User: How can a small protein grip a protease surface that mixes exposed greasy side chains with polar groups needing hydrogen bonds? The target is the peptidase C24 domain of the European brown hare syndrome virus polyprotein.

Target: GLPGYLRFNGSGWMIHIGNGMYLSNTHTARSSCSEIVTCSPTTDLCLVKAEPIRSVAQIAEGTPVRDWKRASITTYGLKKTFSDSTKIDVLAYDGPTQTTHGDCGLPLFDEAGKVVAIHTGKLLGFSKMCTLIDCT

Starting minibinder: VSKRAARRLADYALRVVNEMIKVAAKNPLVSQADRDQLKRYRRQIRGYLKRIDRGEDLDQVNRDVARVLNRMFDMQFNNPGWADSIEWQ

The predicted pose of the binder on its target:
Amino acid sequence: GLPGYLRFNGSGWMIHIGNGMYLSNTHTARSSCSEIVTCSPTTDLCLVKAEPIRSVAQIAEGTPVRDWKRASITTYGLKKTFSDSTKIDVLAYDGPTQTTHGDCGLPLFDEAGKVVAIHTGKLLGFSKMCTLIDCT
Amino acid sequence: VSKRAARRLADYALRVVNEMIKVAAKNPLVSQADRDQLKRYRRQIRGYLKRIDRGEDLDQVNRDVARVLNRMFDMQFNNPGWADSIEWQ
């Protein structure tokens, strides 16, 4: 099953980091009318306030090596610039887990099991993208 | 970088460019300039694959493949003709 610190907001998943604060993709937080506290200016990542829950994720900066189904993934150290209203960075990754609408926000883990990225989408029907968590 | 790791990245880049060429063939909103550039990227990637297989300058080839891959992703994100290739999930 999925970790207990996850909540679905109607468009994607949010990660509880304590005291009713959640990490979310900006694009799903906006589309779900979430209570956004702040957004990263350079990534598809924002802080959202919502009802607190008991479970809290351990987050870190690092390179993701496993996905939410514990499958091994390979990242390509690539940055992309979006042409929409803001420029944001994403990281391409490859792995066996199939993804669809509603999967963004699901966590990707480092070797220690800490959340270091969240799933964001895919390109060309196959090339997955994620957003690295920046703890600054 | 190992030959295996360099080959894996270049194979991934080749898959990306081949899929972009397929999308461009079916989408009239993709510019002729983008179509021409994709053919050039594919030729470059094929050349890099040959160099990787021969073990030539693996670190430099790996960086060059990464650069081409980044430029192909930038094409998709920066040009509105490519909007349908991006699936926000």

Model: It has to match both shape and chemistry. All structures and outcomes here are computed predictions, not measurements.

User: What about binder substitutions Arg8Lys and Ser85Ala? Arg8 grazes target Thr74 and Tyr76, while Ser85 pairs backbones with target Leu124.

Model: This mutant is predicted to bind about as tightly as the start, which remains the working design. Lys8 hydrogen-bonds to target Thr74, and Ala85 keeps the backbone bond, which needs no serine hydroxyl.

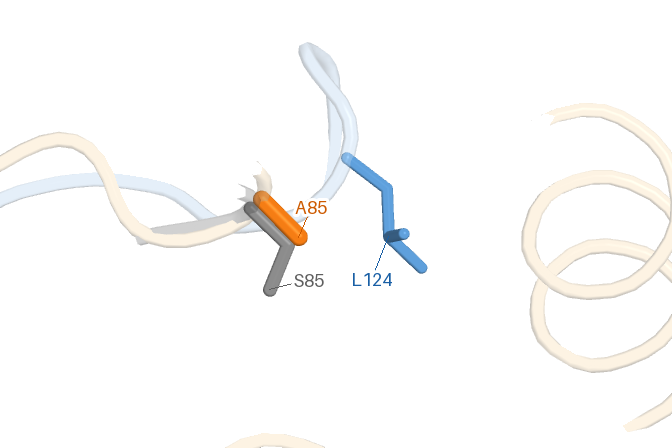
Ser85Ala beside target Leu124, with the old side chain gray, the new one orange and target residues blue. The close-ups each come from a single predicted structure, whose polar contacts are dashed; some don't hold up in repeat predictions, and the text doesn't count them.

User: And Phe73Glu with Ser85Trp? Besides Ser85's backbone bond, this involves Phe73's contacts with target Leu78, Lys80, Ala92 and Leu123.

Model: Predicted binding hardly changes. Glu73 hydrogen-bonds to the backbone of target Lys79 and Lys80, and Trp85 rests against target Leu124, possibly offsetting the lost phenyl ring.

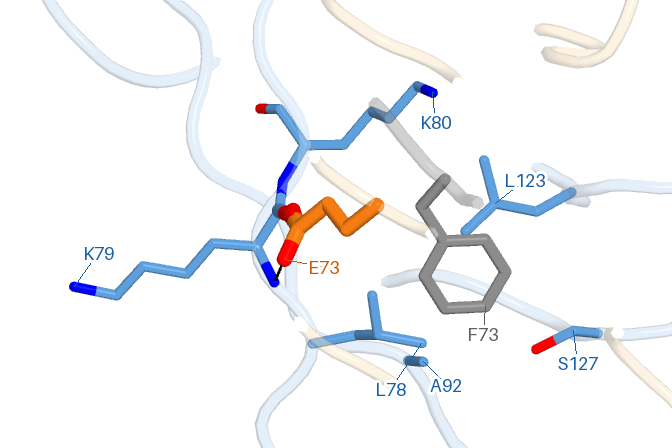
Phe73Glu among target Leu78, Lys79, Lys80, Ala92 and Leu123.

User: What do Asn62Asp and Val68Gln do? Both sit in helix 3 without lasting target contact.

Model: The mutant is predicted to bind more tightly and becomes the working design. Neither new residue engages the target steadily, so contacts don't explain the gain, and neither can be credited alone.

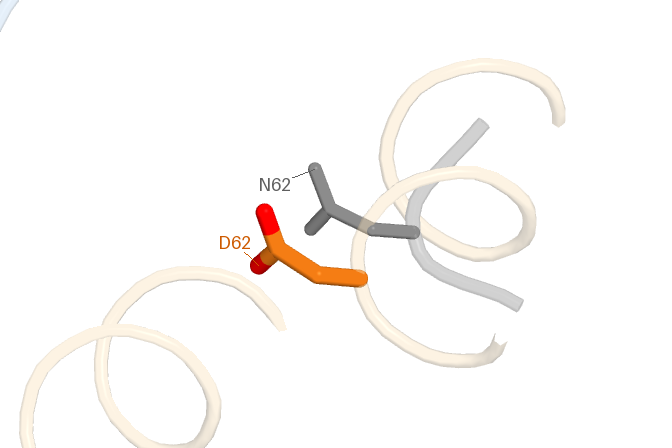
Asn62Asp, with no target residue near enough to draw.

User: How about Arg8Lys with Ile86Val? Arg8 brushes target Thr74 and Tyr76, and Ile86, in the binder's strand, lies against target Leu123.

Model: Modelled binding stays level with the working design. Lys8 again bonds to target Thr74, while Val86 touches target Phe82 and Leu123, suggesting that a smaller branched hydrocarbon suffices.

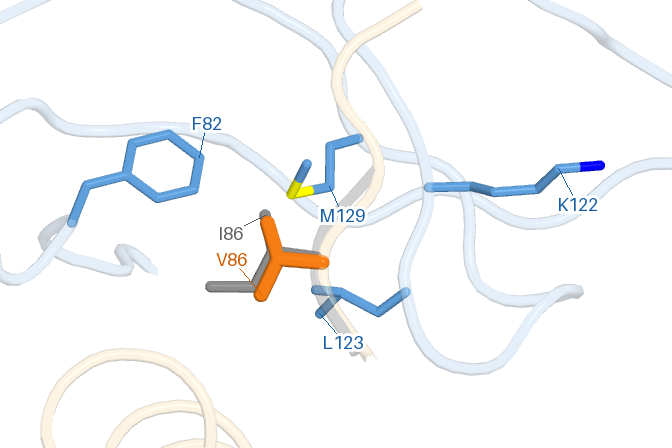
Ile86Val with target Phe82, Lys122, Leu123 and Met129.

User: And Ile86Asp, at that same contact with target Leu123?

Model: This one is predicted to bind more weakly. Asp86 still meets the leucine, but binder Phe73 loses its contact there. Putting a charge against hydrocarbon is probably costly.

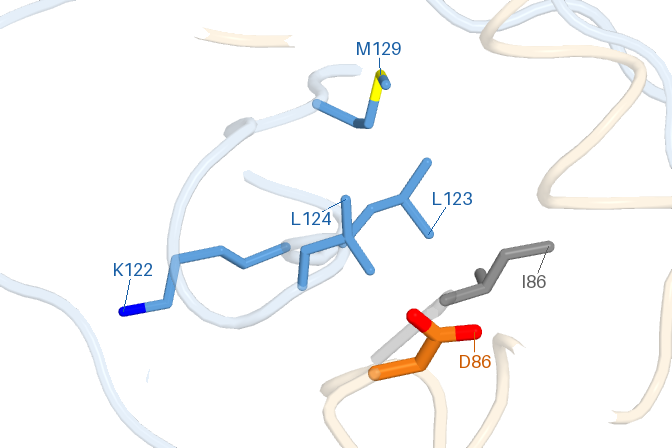
Ile86Asp with target Lys122, Leu123, Leu124 and Met129.

User: What if Asn70Asp accompanies Ile86Val? The old residues touch target Leu78 and Leu123, respectively.

Model: The pair is predicted to bind about equally well. Val86 keeps its contact, and Asp70 swaps the leucine for a salt bridge with target Lys79, perhaps an even trade.

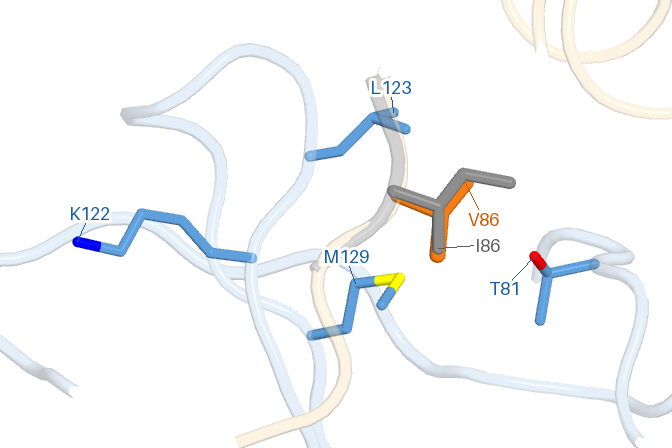
Ile86Val near target Thr81, Lys122, Leu123 and Met129.

User: Binder Leu9, in helix 1, leans on target Tyr76. What does Leu9Phe do?

Model: It leaves predicted binding much the same. Phe9 meets the same tyrosine, so an aromatic ring seems to add little.

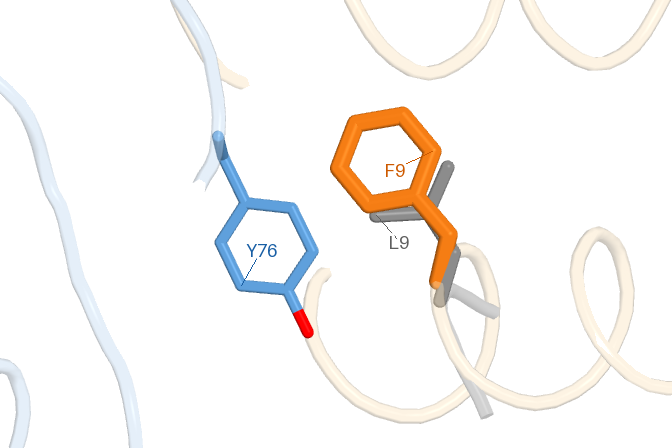
Leu9Phe beside target Tyr76.

User: And Arg63Lys with Ile86Val? Arg63 has no stable target partner, whereas Ile86 has target Leu123.

Model: No real change in binding is predicted. Lys63 stays off the interface and Val86 keeps the leucine contact, as suits two conservative substitutions.

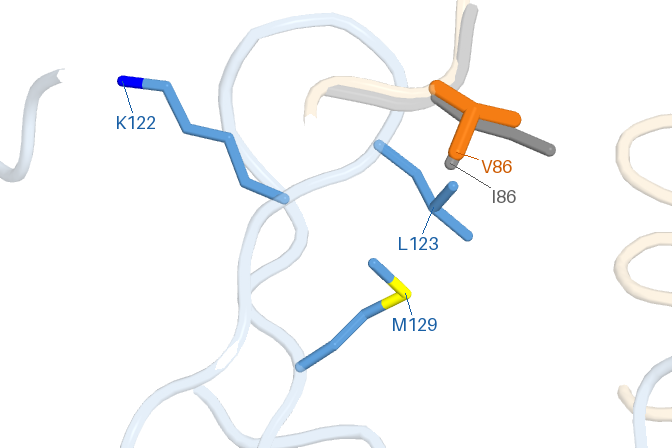
Ile86Val alongside target Lys122, Leu123 and Met129.

User: What about Gln89Val? This terminal glutamine hydrogen-bonds to target Thr99 and His119, and its backbone bonds to target Gly102, Asp103, Cys104 and Thr120.

Model: The mutant is predicted to bind more weakly. Val89 loses that network and engages only target His101. The glutamine's amide probably helps seat the terminal backbone.

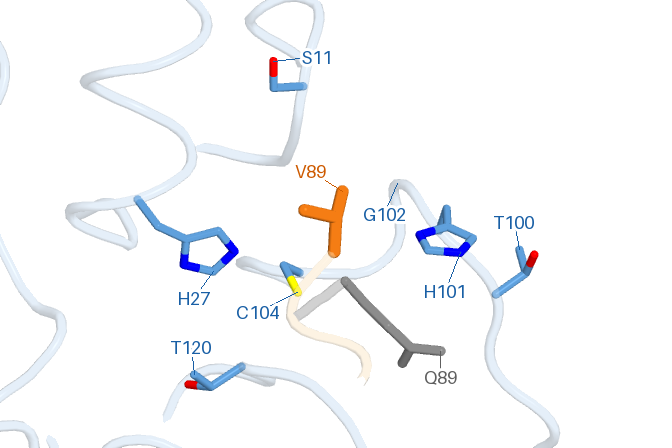
Gln89Val among target His27, Thr100, His101, Gly102, Cys104 and Thr120.

User: How do Glu19Met and Met20Lys fare? In helix 1, both old residues touch target Leu124, and Glu19 also meets target Phe126.

Model: With both, the design is predicted to bind more weakly. Met19 keeps both contacts, but Lys20 has no steady partner. Losing the greasy Met20 contact may be responsible, though neither substitution is isolated.

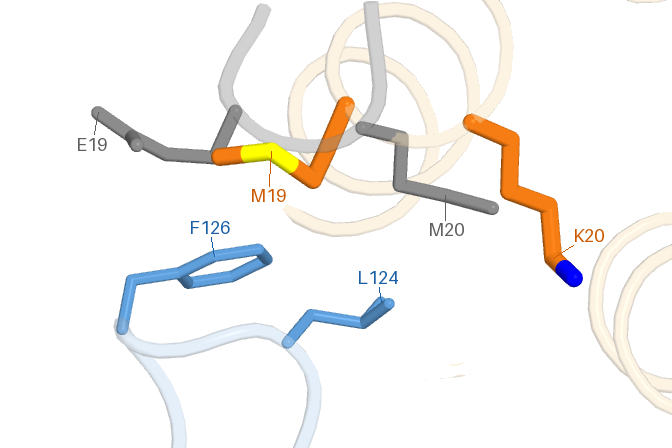
Glu19Met and Met20Lys with target Leu124 and Phe126.

User: And Ala33Ser with Ile86Val? Ala33 lies off the interface in helix 2, and Ile86 adjoins target Leu123.

Model: Expected binding is essentially unchanged. Ser33 finds no lasting partner, and valine again appears adequate against the leucine.

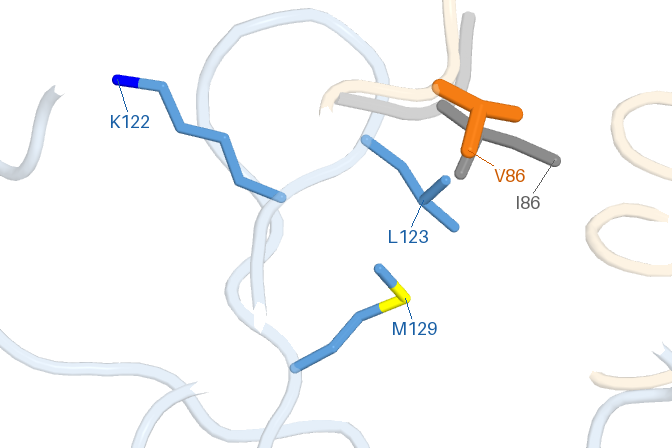
Ile86Val next to target Lys122, Leu123 and Met129.

User: What about Leu14Tyr in helix 1 and Trp82Phe in a binder loop? Neither old residue holds a target contact.

Model: This mutant is predicted to bind more tightly, so both substitutions join the working design. Neither touches the target steadily, but binder Val16 and Ser85 gain packing against target Leu124, and binder Tyr12 against target Ser127. The effect may be indirect.

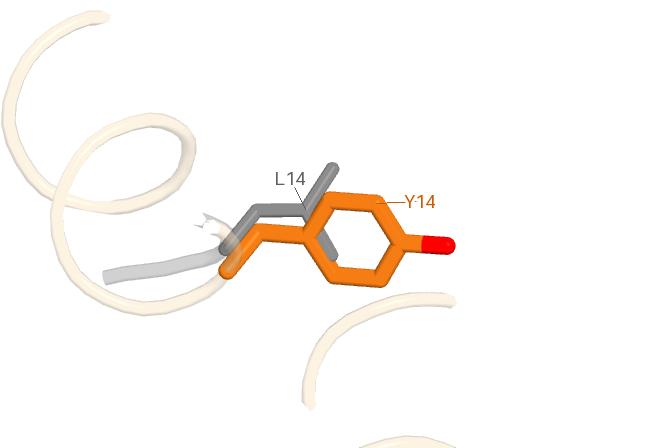
Leu14Tyr, with no target residue within drawing range.

User: And Arg8Lys with Val16Met? Arg8 skims target Tyr76, while Val16 touches target Leu124 and Phe126.

Model: It is predicted to bind about as tightly as the working design. Lys8 bonds to target Thr74 and Met16 keeps the same partners, so extra length apparently offers little.

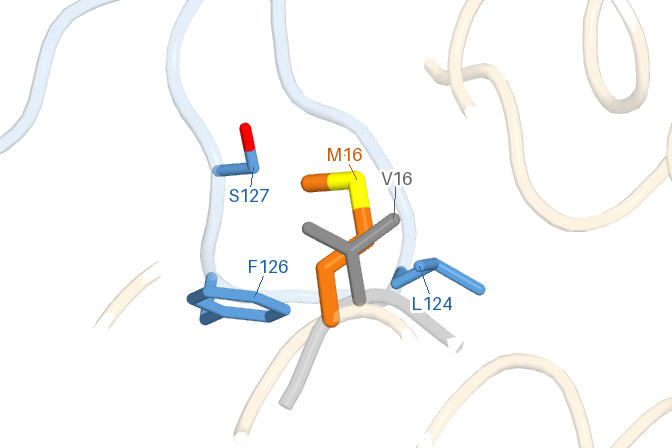
Val16Met with target Leu124, Phe126 and Ser127.

User: Binder Gln76, in helix 3, rests on target Leu124. What happens with Gln76Val?

Model: The valine mutant is predicted to bind more tightly and is carried forward. Val76 touches the same leucine, although binder Val16 and Glu19 lose contact with it. A compact hydrocarbon probably suits leucine better than a polar amide does.

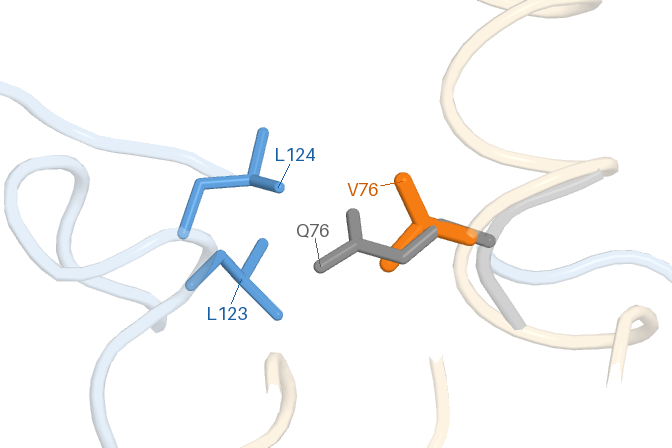
Gln76Val beside target Leu123 and Leu124.

User: How about Asn70Met with Gln89Asn? Asn70 touches target Leu78, and Gln89 makes its hydrogen-bond network, including target Thr99 and His119.

Model: Together they give a design predicted to bind more weakly. Met70 spreads across target Gly77, Leu78 and Lys79. Asn89 keeps hydrogen bonds to target His119, Gly102 and Thr120 but loses those to Thr99, Asp103 and Cys104. Its shorter reach is a plausible cause, though Met70 may contribute.

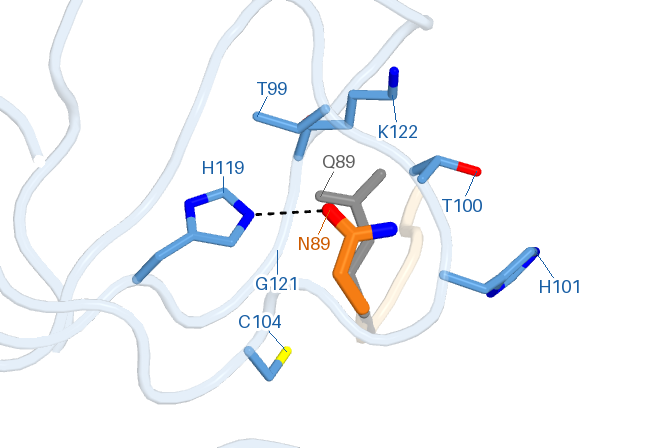
Gln89Asn among target Thr99, Thr100, Cys104, His119 and Gly121.

User: And Ile86Tyr, where isoleucine meets target Leu123?

Model: That mutant is predicted to bind more weakly. Tyr86 retains the contact, but binder Phe73, Val76 and Phe77 lose target Leu78, Leu124 and Val90, respectively. The bulky ring may displace helix 3.

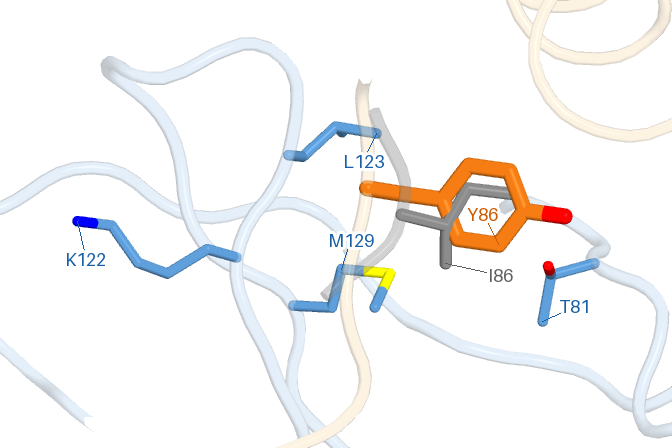
Ile86Tyr with target Thr81, Lys122, Leu123 and Met129.

User: Which design comes out best overall?

Model: The one carrying Leu14Tyr, Asn62Asp, Val68Gln, Gln76Val and Trp82Phe. It is predicted to bind far more tightly than the start, with moderate confidence in the modelled interface.

Its sequence: VSKRAARRLADYAYRVVNEMIKVAAKNPLVSQADRDQLKRYRRQIRGYLKRIDRGEDLDQVDRDVARQLNRMFDMVFNNPGFADSIEWQ

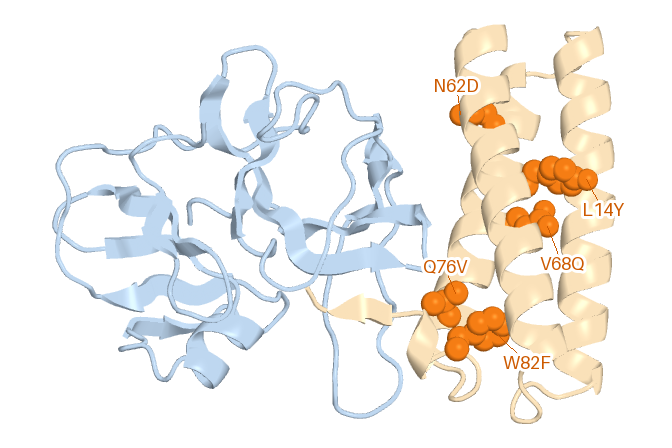
The final complex, with the target pale blue, the binder pale orange and substituted side chains as orange spheres.

User: What does this target want from a binder?

Model: The predictions favor a short strand ending in a hydrogen-bonded anchor. Binder Glu87 pairs backbones with target Lys122, binder Trp88 lies against target His27, Ile88 and Met129, and binder Gln89 supplies an amide long enough to reach both target Thr99 and His119. Binder position 86 suits isoleucine or valine against target Leu123.

They also favor nonpolar cover from the helices: binder Val76 and Met20 on target Leu124, and leucine or phenylalanine at binder position 9 on target Tyr76. Binder Phe73 and Phe77 both meet target Leu123, although Glu73 is tolerated alongside Trp85. Positions outside the interface can matter too, but the evidence comes from paired substitutions.

The predictions argue against aspartate or tyrosine at binder position 86 and valine at 89. Less certainly, they also disfavor asparagine at 89 and lysine at 20.